# A nanobody against a peptidyl-prolyl cis-trans isomerase

The target is a eukaryotic peptidyl-prolyl cis-trans isomerase: MSEVRASHLLVKHQGSRRPASWRDPEGAVITKRSKAAALDELEAYREQIESGAVTFADLAAKVSDCSSAKHGGDLGFFGPGKMQKAFEDGAFALQVGEMSGVIDSDSGVHIILRTA

The starting nanobody, numbered sequentially rather than by an antibody scheme: QVQLVESGGALVQPGGSLRLSCAASGRSISGFSMRWYRQAPGKEREWVAYINNRGGSTLYEDSVKGRFTISRDDARNTVYLQMNSLKPEDTAVYYCAAVLFTPSGKTTYWGQGTQVTVSS

Computed backbone of the complex, before any changes:
Amino acid sequence: MSEVRASHLLVKHQGSRRPASWRDPEGAVITKRSKAAALDELEAYREQIESGAVTFADLAAKVSDCSSAKHGGDLGFFGPGKMQKAFEDGAFALQVGEMSGVIDSDSGVHIILRTA
Amino acid sequence: QVQLVESGGALVQPGGSLRLSCAASGRSISGFSMRWYRQAPGKEREWVAYINNRGGSTLYEDSVKGRFTISRDDARNTVYLQMNSLKPEDTAVYYCAAVLFTPSGKTTYWGQGTQVTVSS
């Protein structure tokens, strides 16, 4: 089975497995963010990207709760079994250049861009 | 402007099923993300379910995941919430919401609500 290359933008919330991030090391914001609020943030980000107001990479670098933010959300190539199942299923369902809808995982809510 | 009218709320026994409908008028729901919220007596309104503007992505509050299904029929300008395995804690007024994100921000249109009561 082949690999895919994808980027993601993660918004964590109070229910995330690790409710802290490089942007919020003590979780002061994340532990107060409901899943619904994280969804609203993510949808707003998705609209900004779809409208062309900002690139996926630039926005992920500013706002993603994943350390991959320092590389514009890029996770490099990965194959089956490497990522959480919900993320894997979301990434492998995309065509190259396609951005996903909202993906729910133990880490939080994501949007995924397949780059290769 | 979008007007939203919910229907289908009823009294039902635990374990039962209901399907709520949210009929939109004034404007097509095409392009809107659609949500269901609920408000139980004495509690704040809480988000229940979401379906994106294209219908390909859904998300659920943890307590309803696996039991509730949101769907949309843009040709009929209607959103549905199928509720299975209903529990007394699902008792609430259920509200449909249409949400549009634009460069100027988020706009939300609300329905009037429909009462769901789960009681033996």

Every structure and every effect on binding described here comes from computation, not experiment.

## Trial 1: R35→H

The binder's R35, in CDR1, forms salt bridges with D40 and E43 on a target helix. Histidine here is predicted to stabilize the complex, and the variant becomes the parent, the design on which further trials build. H35 only grazes target L39, and binder S33 loses its hydrogen bond to E43. These lost contacts do not explain the gain.

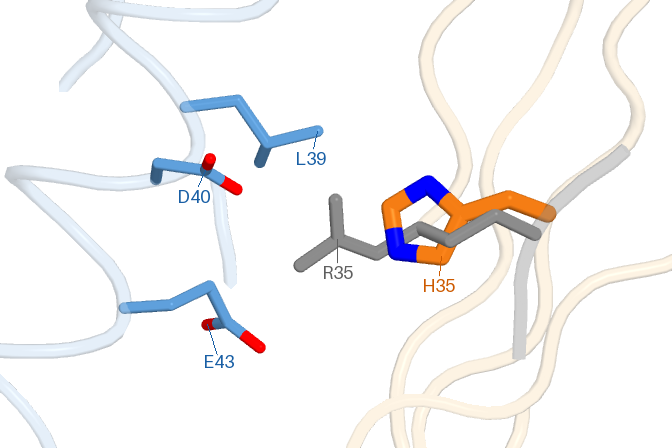
R35→H beside target L39, D40 and E43, with the old side chain gray, the new one orange and target residues blue. The close-ups each come from a single predicted structure, whose polar contacts are dashed; some don't hold up in repeat predictions, and the text doesn't count them.

## Trial 2: S57→D and L59→H

In CDR2, S57 lies against target G101 and hydrogen-bonds to the V102 backbone, while L59 contacts target K35, L39, D104 and V109. The variant scores far below the parent and is dropped. The binder shifts, with D57 keeping serine's contacts but approaching target E43, and H59 touching L39 and V102. Charge repulsion, poorer nonpolar packing or both may be responsible.

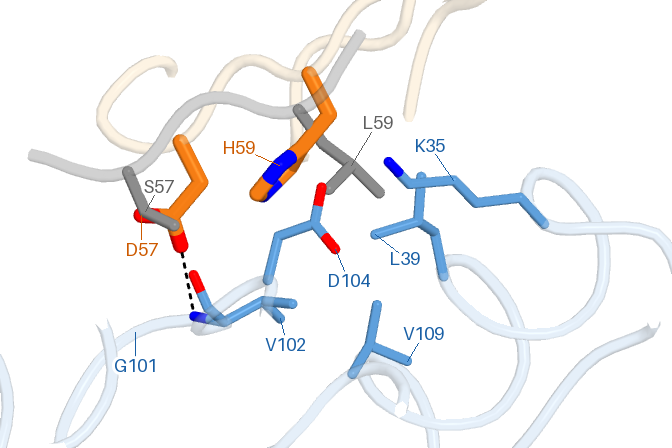
L59→H and S57→D with target K35, L39, G101, V102, D104 and V109.

## Trial 3: H35→R and P103→L

H35 brushes target L39, and P103 in CDR3 brushes target E47. With both replaced, predicted affinity is much lower, so the parent stays. R35 regains its bridge to D40 and L103 reaches target Q48 and A53, but binder L59 loses V109 and the Y60 backbone loses its hydrogen bond to target K35. The new contacts may come at the expense of more useful ones.

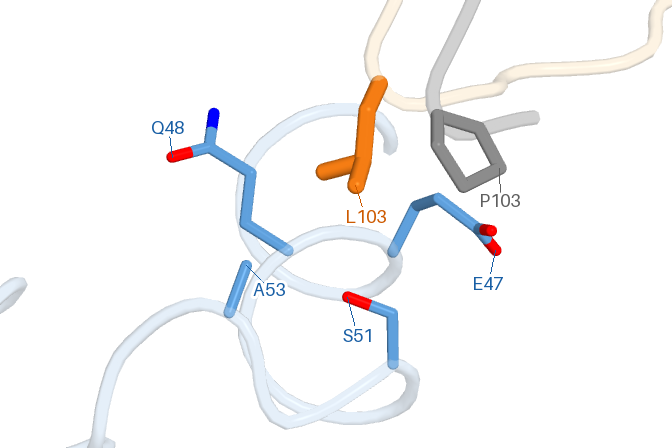
P103→L with target E47, Q48, S51 and A53.

## Trial 4: S57→K and F101→P

S57 meets target G101 and V102, while F101 in CDR3 rests on target E43, A44 and E47. The pair makes a far poorer predicted binder and is discarded. No reliable binding arrangement emerges. Proline might distort CDR3, or lysine might fit poorly against the target's loop.

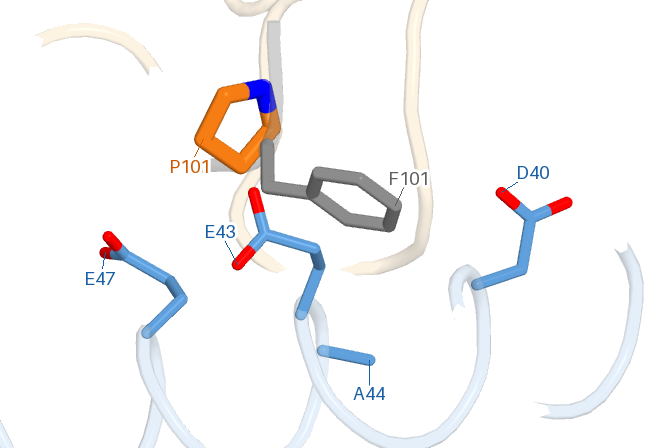
F101→P, superimposed on the parent's pose, with target D40, E43, A44 and E47.

## Trial 5: G105→S and T108→A

Neither G105 nor T108, both in CDR3, touches the target consistently. The substitutions are predicted to destabilize the complex and are not kept. The new residues also lack lasting contacts, although binder P103 now settles against target E47. The contacts leave this loss unexplained.

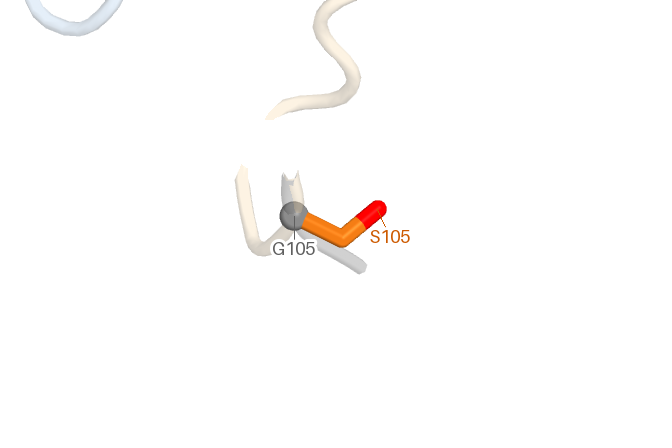
G105→S, with no target residue near enough to draw.

## Trial 6: N53→Y and K106→N

N53 in CDR2 skims target R46, and K106 in CDR3 forms a salt bridge with target D40. Predicted affinity falls sharply, and the parent stands. The variant cannot be placed with confidence. Removing the charge pair is one plausible cause, and adding bulk at position 53 is another.

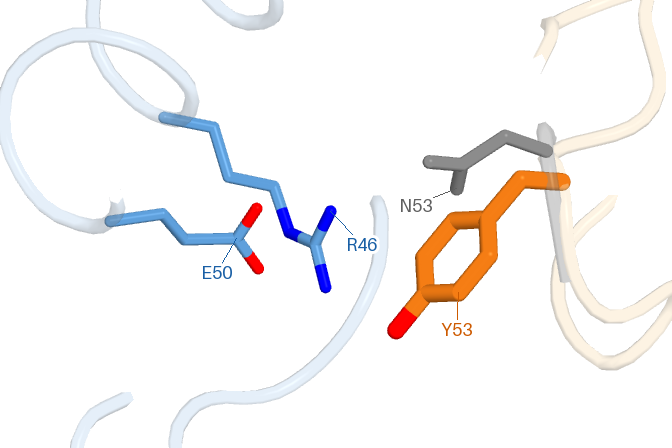
N53→Y, overlaid on the parent's pose, with target R46 and E50.

## Trial 7: Y50→R and T102→V

Y50 in CDR2 lies across target L39, E43 and V102 and hydrogen-bonds to E43, while T102 in CDR3 grazes target E47. This variant scores far below the parent and is set aside. It docks differently, with R50 bridging to target E50 near the like-charged R46, and binder V102 just reaching target F56 and L113. A charge may be unwelcome on the partly nonpolar patch that tyrosine covers.

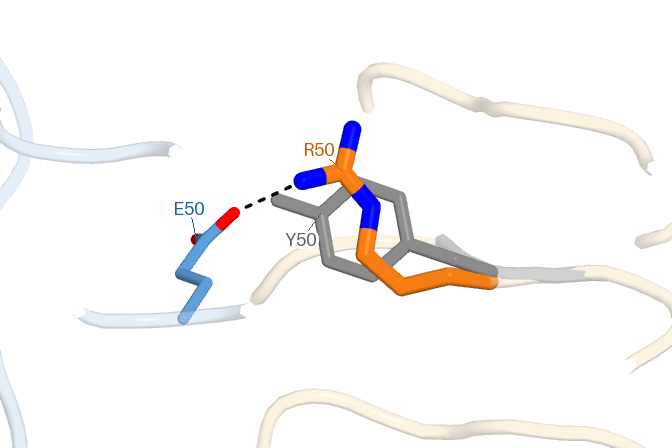
Y50→R with target E50, the parent overlaid on the new pose.

## Trial 8: N52→D and S57→Y

In CDR2, N52 has only glancing contact with target G101, and S57 holds G101 and the V102 backbone. The result is a better predicted binder, and both substitutions carry forward. D52 forms a salt bridge with target R46, while Y57 trades serine's hydrogen bond for packing along target S100, G101 and I103. Either the charge pair or the broader contact could supply the gain.

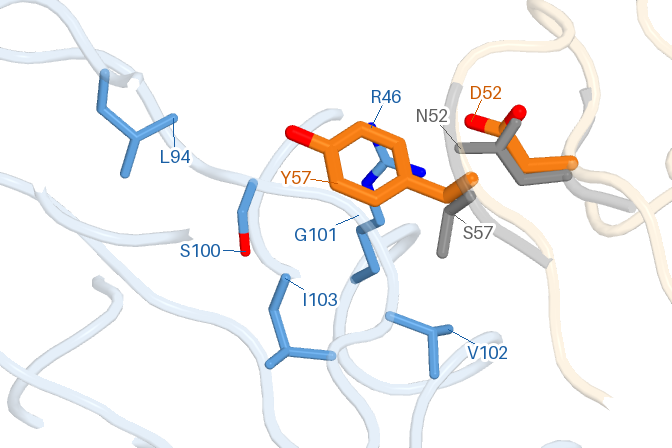
S57→Y and N52→D with target R46, L94 and S100 through I103.

## Trial 9: Y57→L

The binder's Y57 covers target S100, G101 and I103. Leucine alone is predicted to destabilize the complex greatly, so tyrosine stays. The modelled placement becomes uncertain. Hydrophobicity seems insufficient here: a flat ring can lie along the loop and serine can hydrogen-bond to it, whereas branched leucine offers neither option.

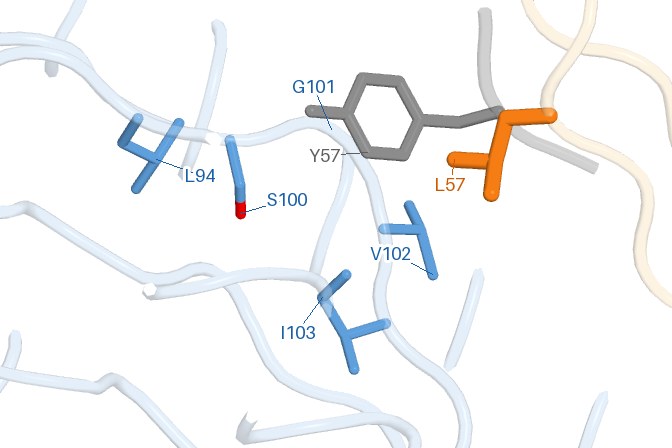
Y57→L with target L94 and S100 through I103.

## Trial 10: Y50→D and L59→W

Binder Y50 and L59 both cover target L39 and V102, and Y50 also bonds to E43. Predicted affinity is far lower, and neither substitution is kept. No dependable structure results. Aspartate would put negative charge near E43, and tryptophan may be too large for leucine's place.

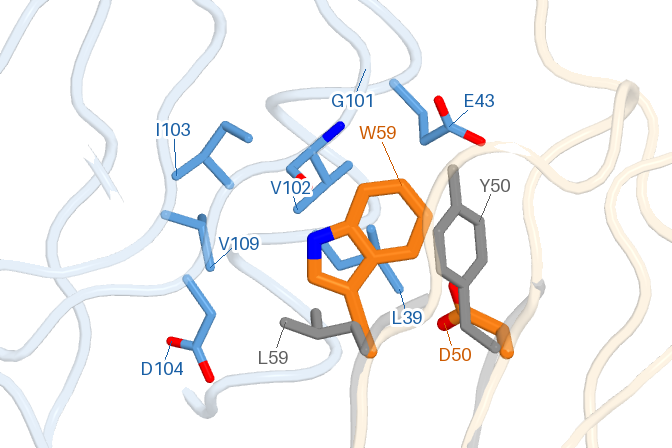
L59→W and Y50→D, overlaid on the parent's pose, with target residues including L39, E43, V102 and V109.

## Trial 11: L59→I and T102→I

Binder L59 spans target K35, L39, V102, D104 and V109, while binder T102 skims E47. The variant scores below the parent and is dropped. I59 retains only V102 and D104, binder Y50 loses target V102, and I102 remains marginal. Since the contact losses cluster around position 59, isoleucine's different branching is the likelier cause.

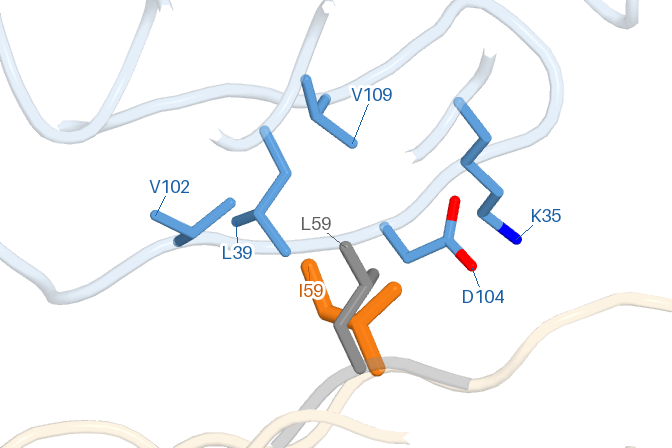
L59→I with target K35, L39, V102, D104 and V109.

## Trial 12: F32→Y and F101→R

F32 in CDR1 has no lasting target contact, and F101 lies on target E43, A44 and E47. Predicted affinity is higher, making this the new parent. R101 preserves that packing and adds a salt bridge to target D40 and a hydrogen bond to its backbone, while Y32 remains unengaged. Arginine's fit to the acidic helix probably explains the gain, though it is not tested alone.

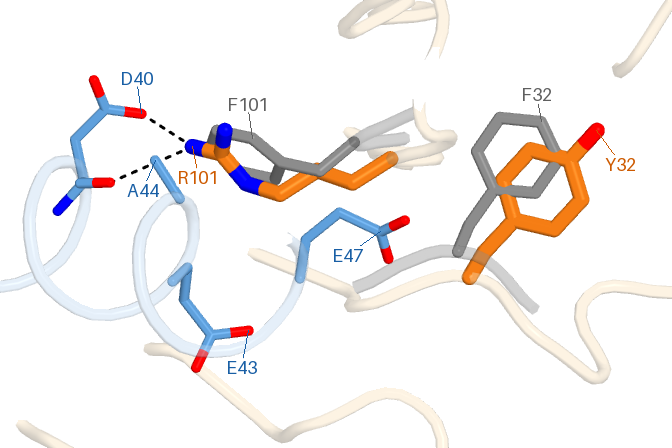
F101→R and F32→Y with target D40, E43, A44 and E47.

## Trial 13: N53→E

The binder's N53 lightly touches target R46. Glutamate leaves predicted affinity essentially unchanged and is not adopted. E53 bridges to R46, but binder D52 loses that same partner. E53 also nears target E43 and E50, while binder R54 is no longer close to R46. The electrostatic gains and costs appear to cancel.

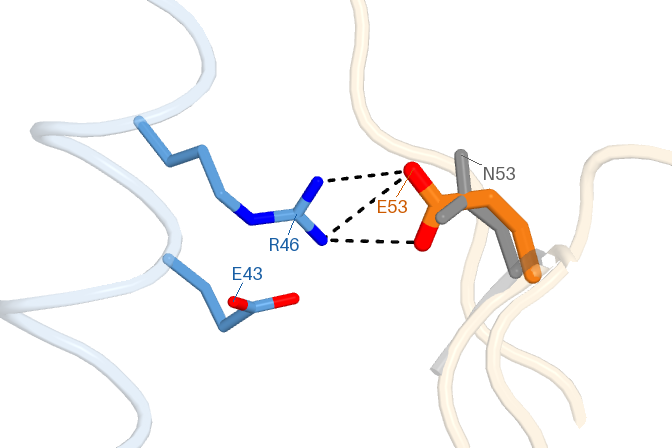
N53→E with target E43 and R46.

## Trial 14: L59→F and R101→T

Binder L59 sits among target L39, V102, V109 and their neighbors, and R101 runs along the helix to target D40. The variant is a much poorer predicted binder, so the parent remains. Its contacts cannot be assigned reliably. Threonine lacks arginine's reach and charge, and phenylalanine may crowd the leucine site.

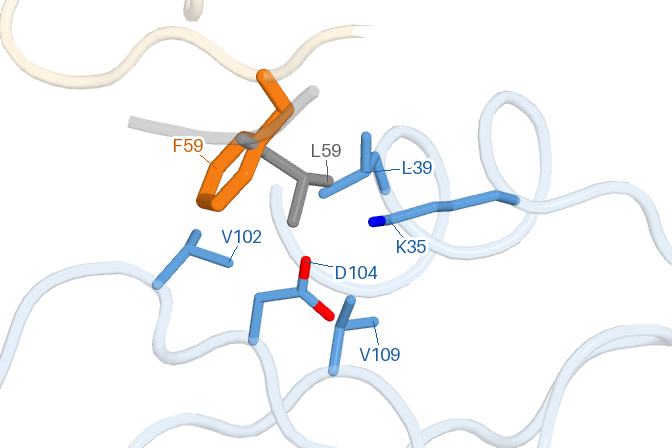
L59→F with target K35, L39, V102, D104 and V109.

## Trial 15: T58→M and R101→M

T58 in CDR2 grazes target V102, while R101 pairs with target D40. The two methionines score far below the parent and are discarded. The binder finds no well-defined position. Methionine offers neither arginine's charge nor phenylalanine's ring at 101, which may matter, but position 58 could contribute too.

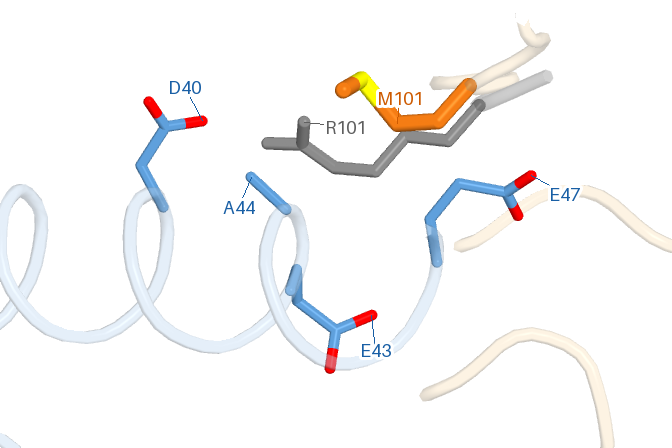
R101→M, superimposed on the parent's pose, with target D40, E43, A44 and E47.

## Trial 16: Y50→V and D52→E

Binder Y50 contacts target L39, E43 and V102, and D52 bridges to target R46. The variant scores about level with the parent, which is retained. V50 touches only L39, but E52 keeps the bridge, meets target G101, V102 and the like-charged E43, and hydrogen-bonds to the V102 backbone. Binder R101 gains a bridge to E43. These additions plausibly compensate for the missing ring.

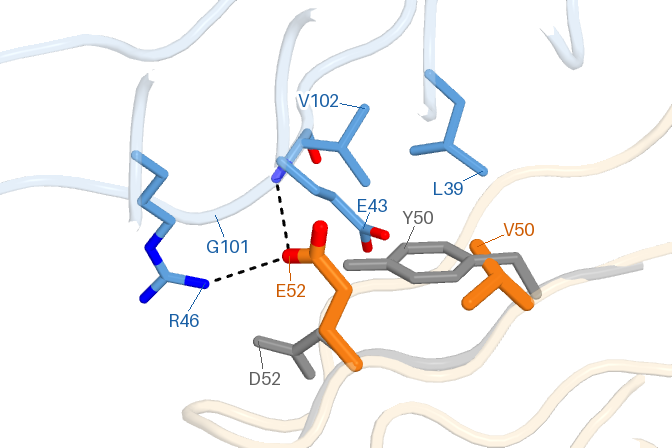
D52→E and Y50→V with target L39, E43, R46, G101 and V102.

## Trial 17: H35→V and T58→F

Binder H35 and T58 make faint contact with target L39 and V102, respectively. Replacing them is predicted to destabilize the complex, and the parent stays. V35 has no consistent partner, and F58 still only brushes V102. Such small contact changes do not account for the loss.

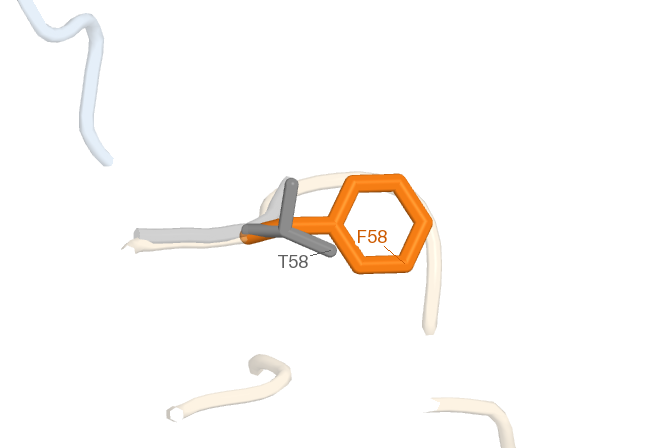
T58→F, with no target residue near enough to draw.

## The resulting design

The best design comes from trial 12 and carries F32→Y, R35→H, N52→D, S57→Y and F101→R. It is a far better predicted binder than the starting nanobody, with a confidently modelled interface.

Its sequence: QVQLVESGGALVQPGGSLRLSCAASGRSISGYSMHWYRQAPGKEREWVAYIDNRGGYTLYEDSVKGRFTISRDDARNTVYLQMNSLKPEDTAVYYCAAVLRTPSGKTTYWGQGTQVTVSS

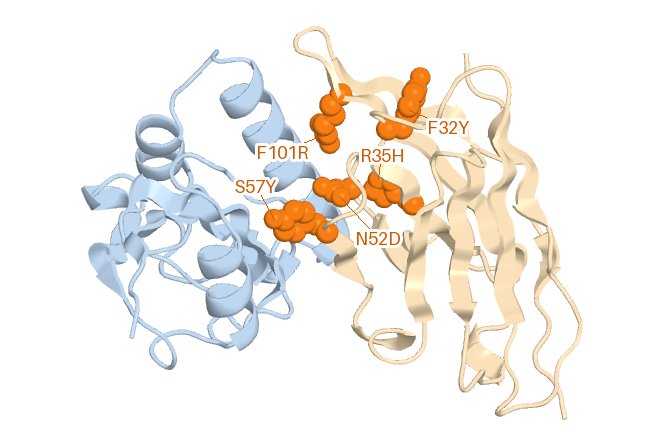
The final complex, with the target pale blue, the binder pale orange and side chains that differ from the start as orange spheres.

## What this target wants from a binder

The predictions favor complementary charges along the target's helix. Binder R101 and K106 pair with target D40, binder R54 with E50, and an acid at binder position 52 with R46. A second acid at 53 brings no net benefit. Salt bridges are not always an advantage, since histidine is preferred to a bridging arginine at binder position 35.

Beside the helix, the predictions favor well-fitted packing: tyrosine at binder position 57 along target S100 through I103, and leucine at 59 against target L39, V102 and V109. Binder position 50 takes tyrosine, or valine when accompanied by E52. The framework's W47, Y60, D62 and K65, never varied, complete the interface around target K35 and D104.

The clearest thing to avoid is leucine at binder position 57. The predictions also disfavor charge at 50 or 57, the tested replacements for L59, loss of K106, and proline, threonine or methionine at 101, although each of these warnings rests on paired substitutions.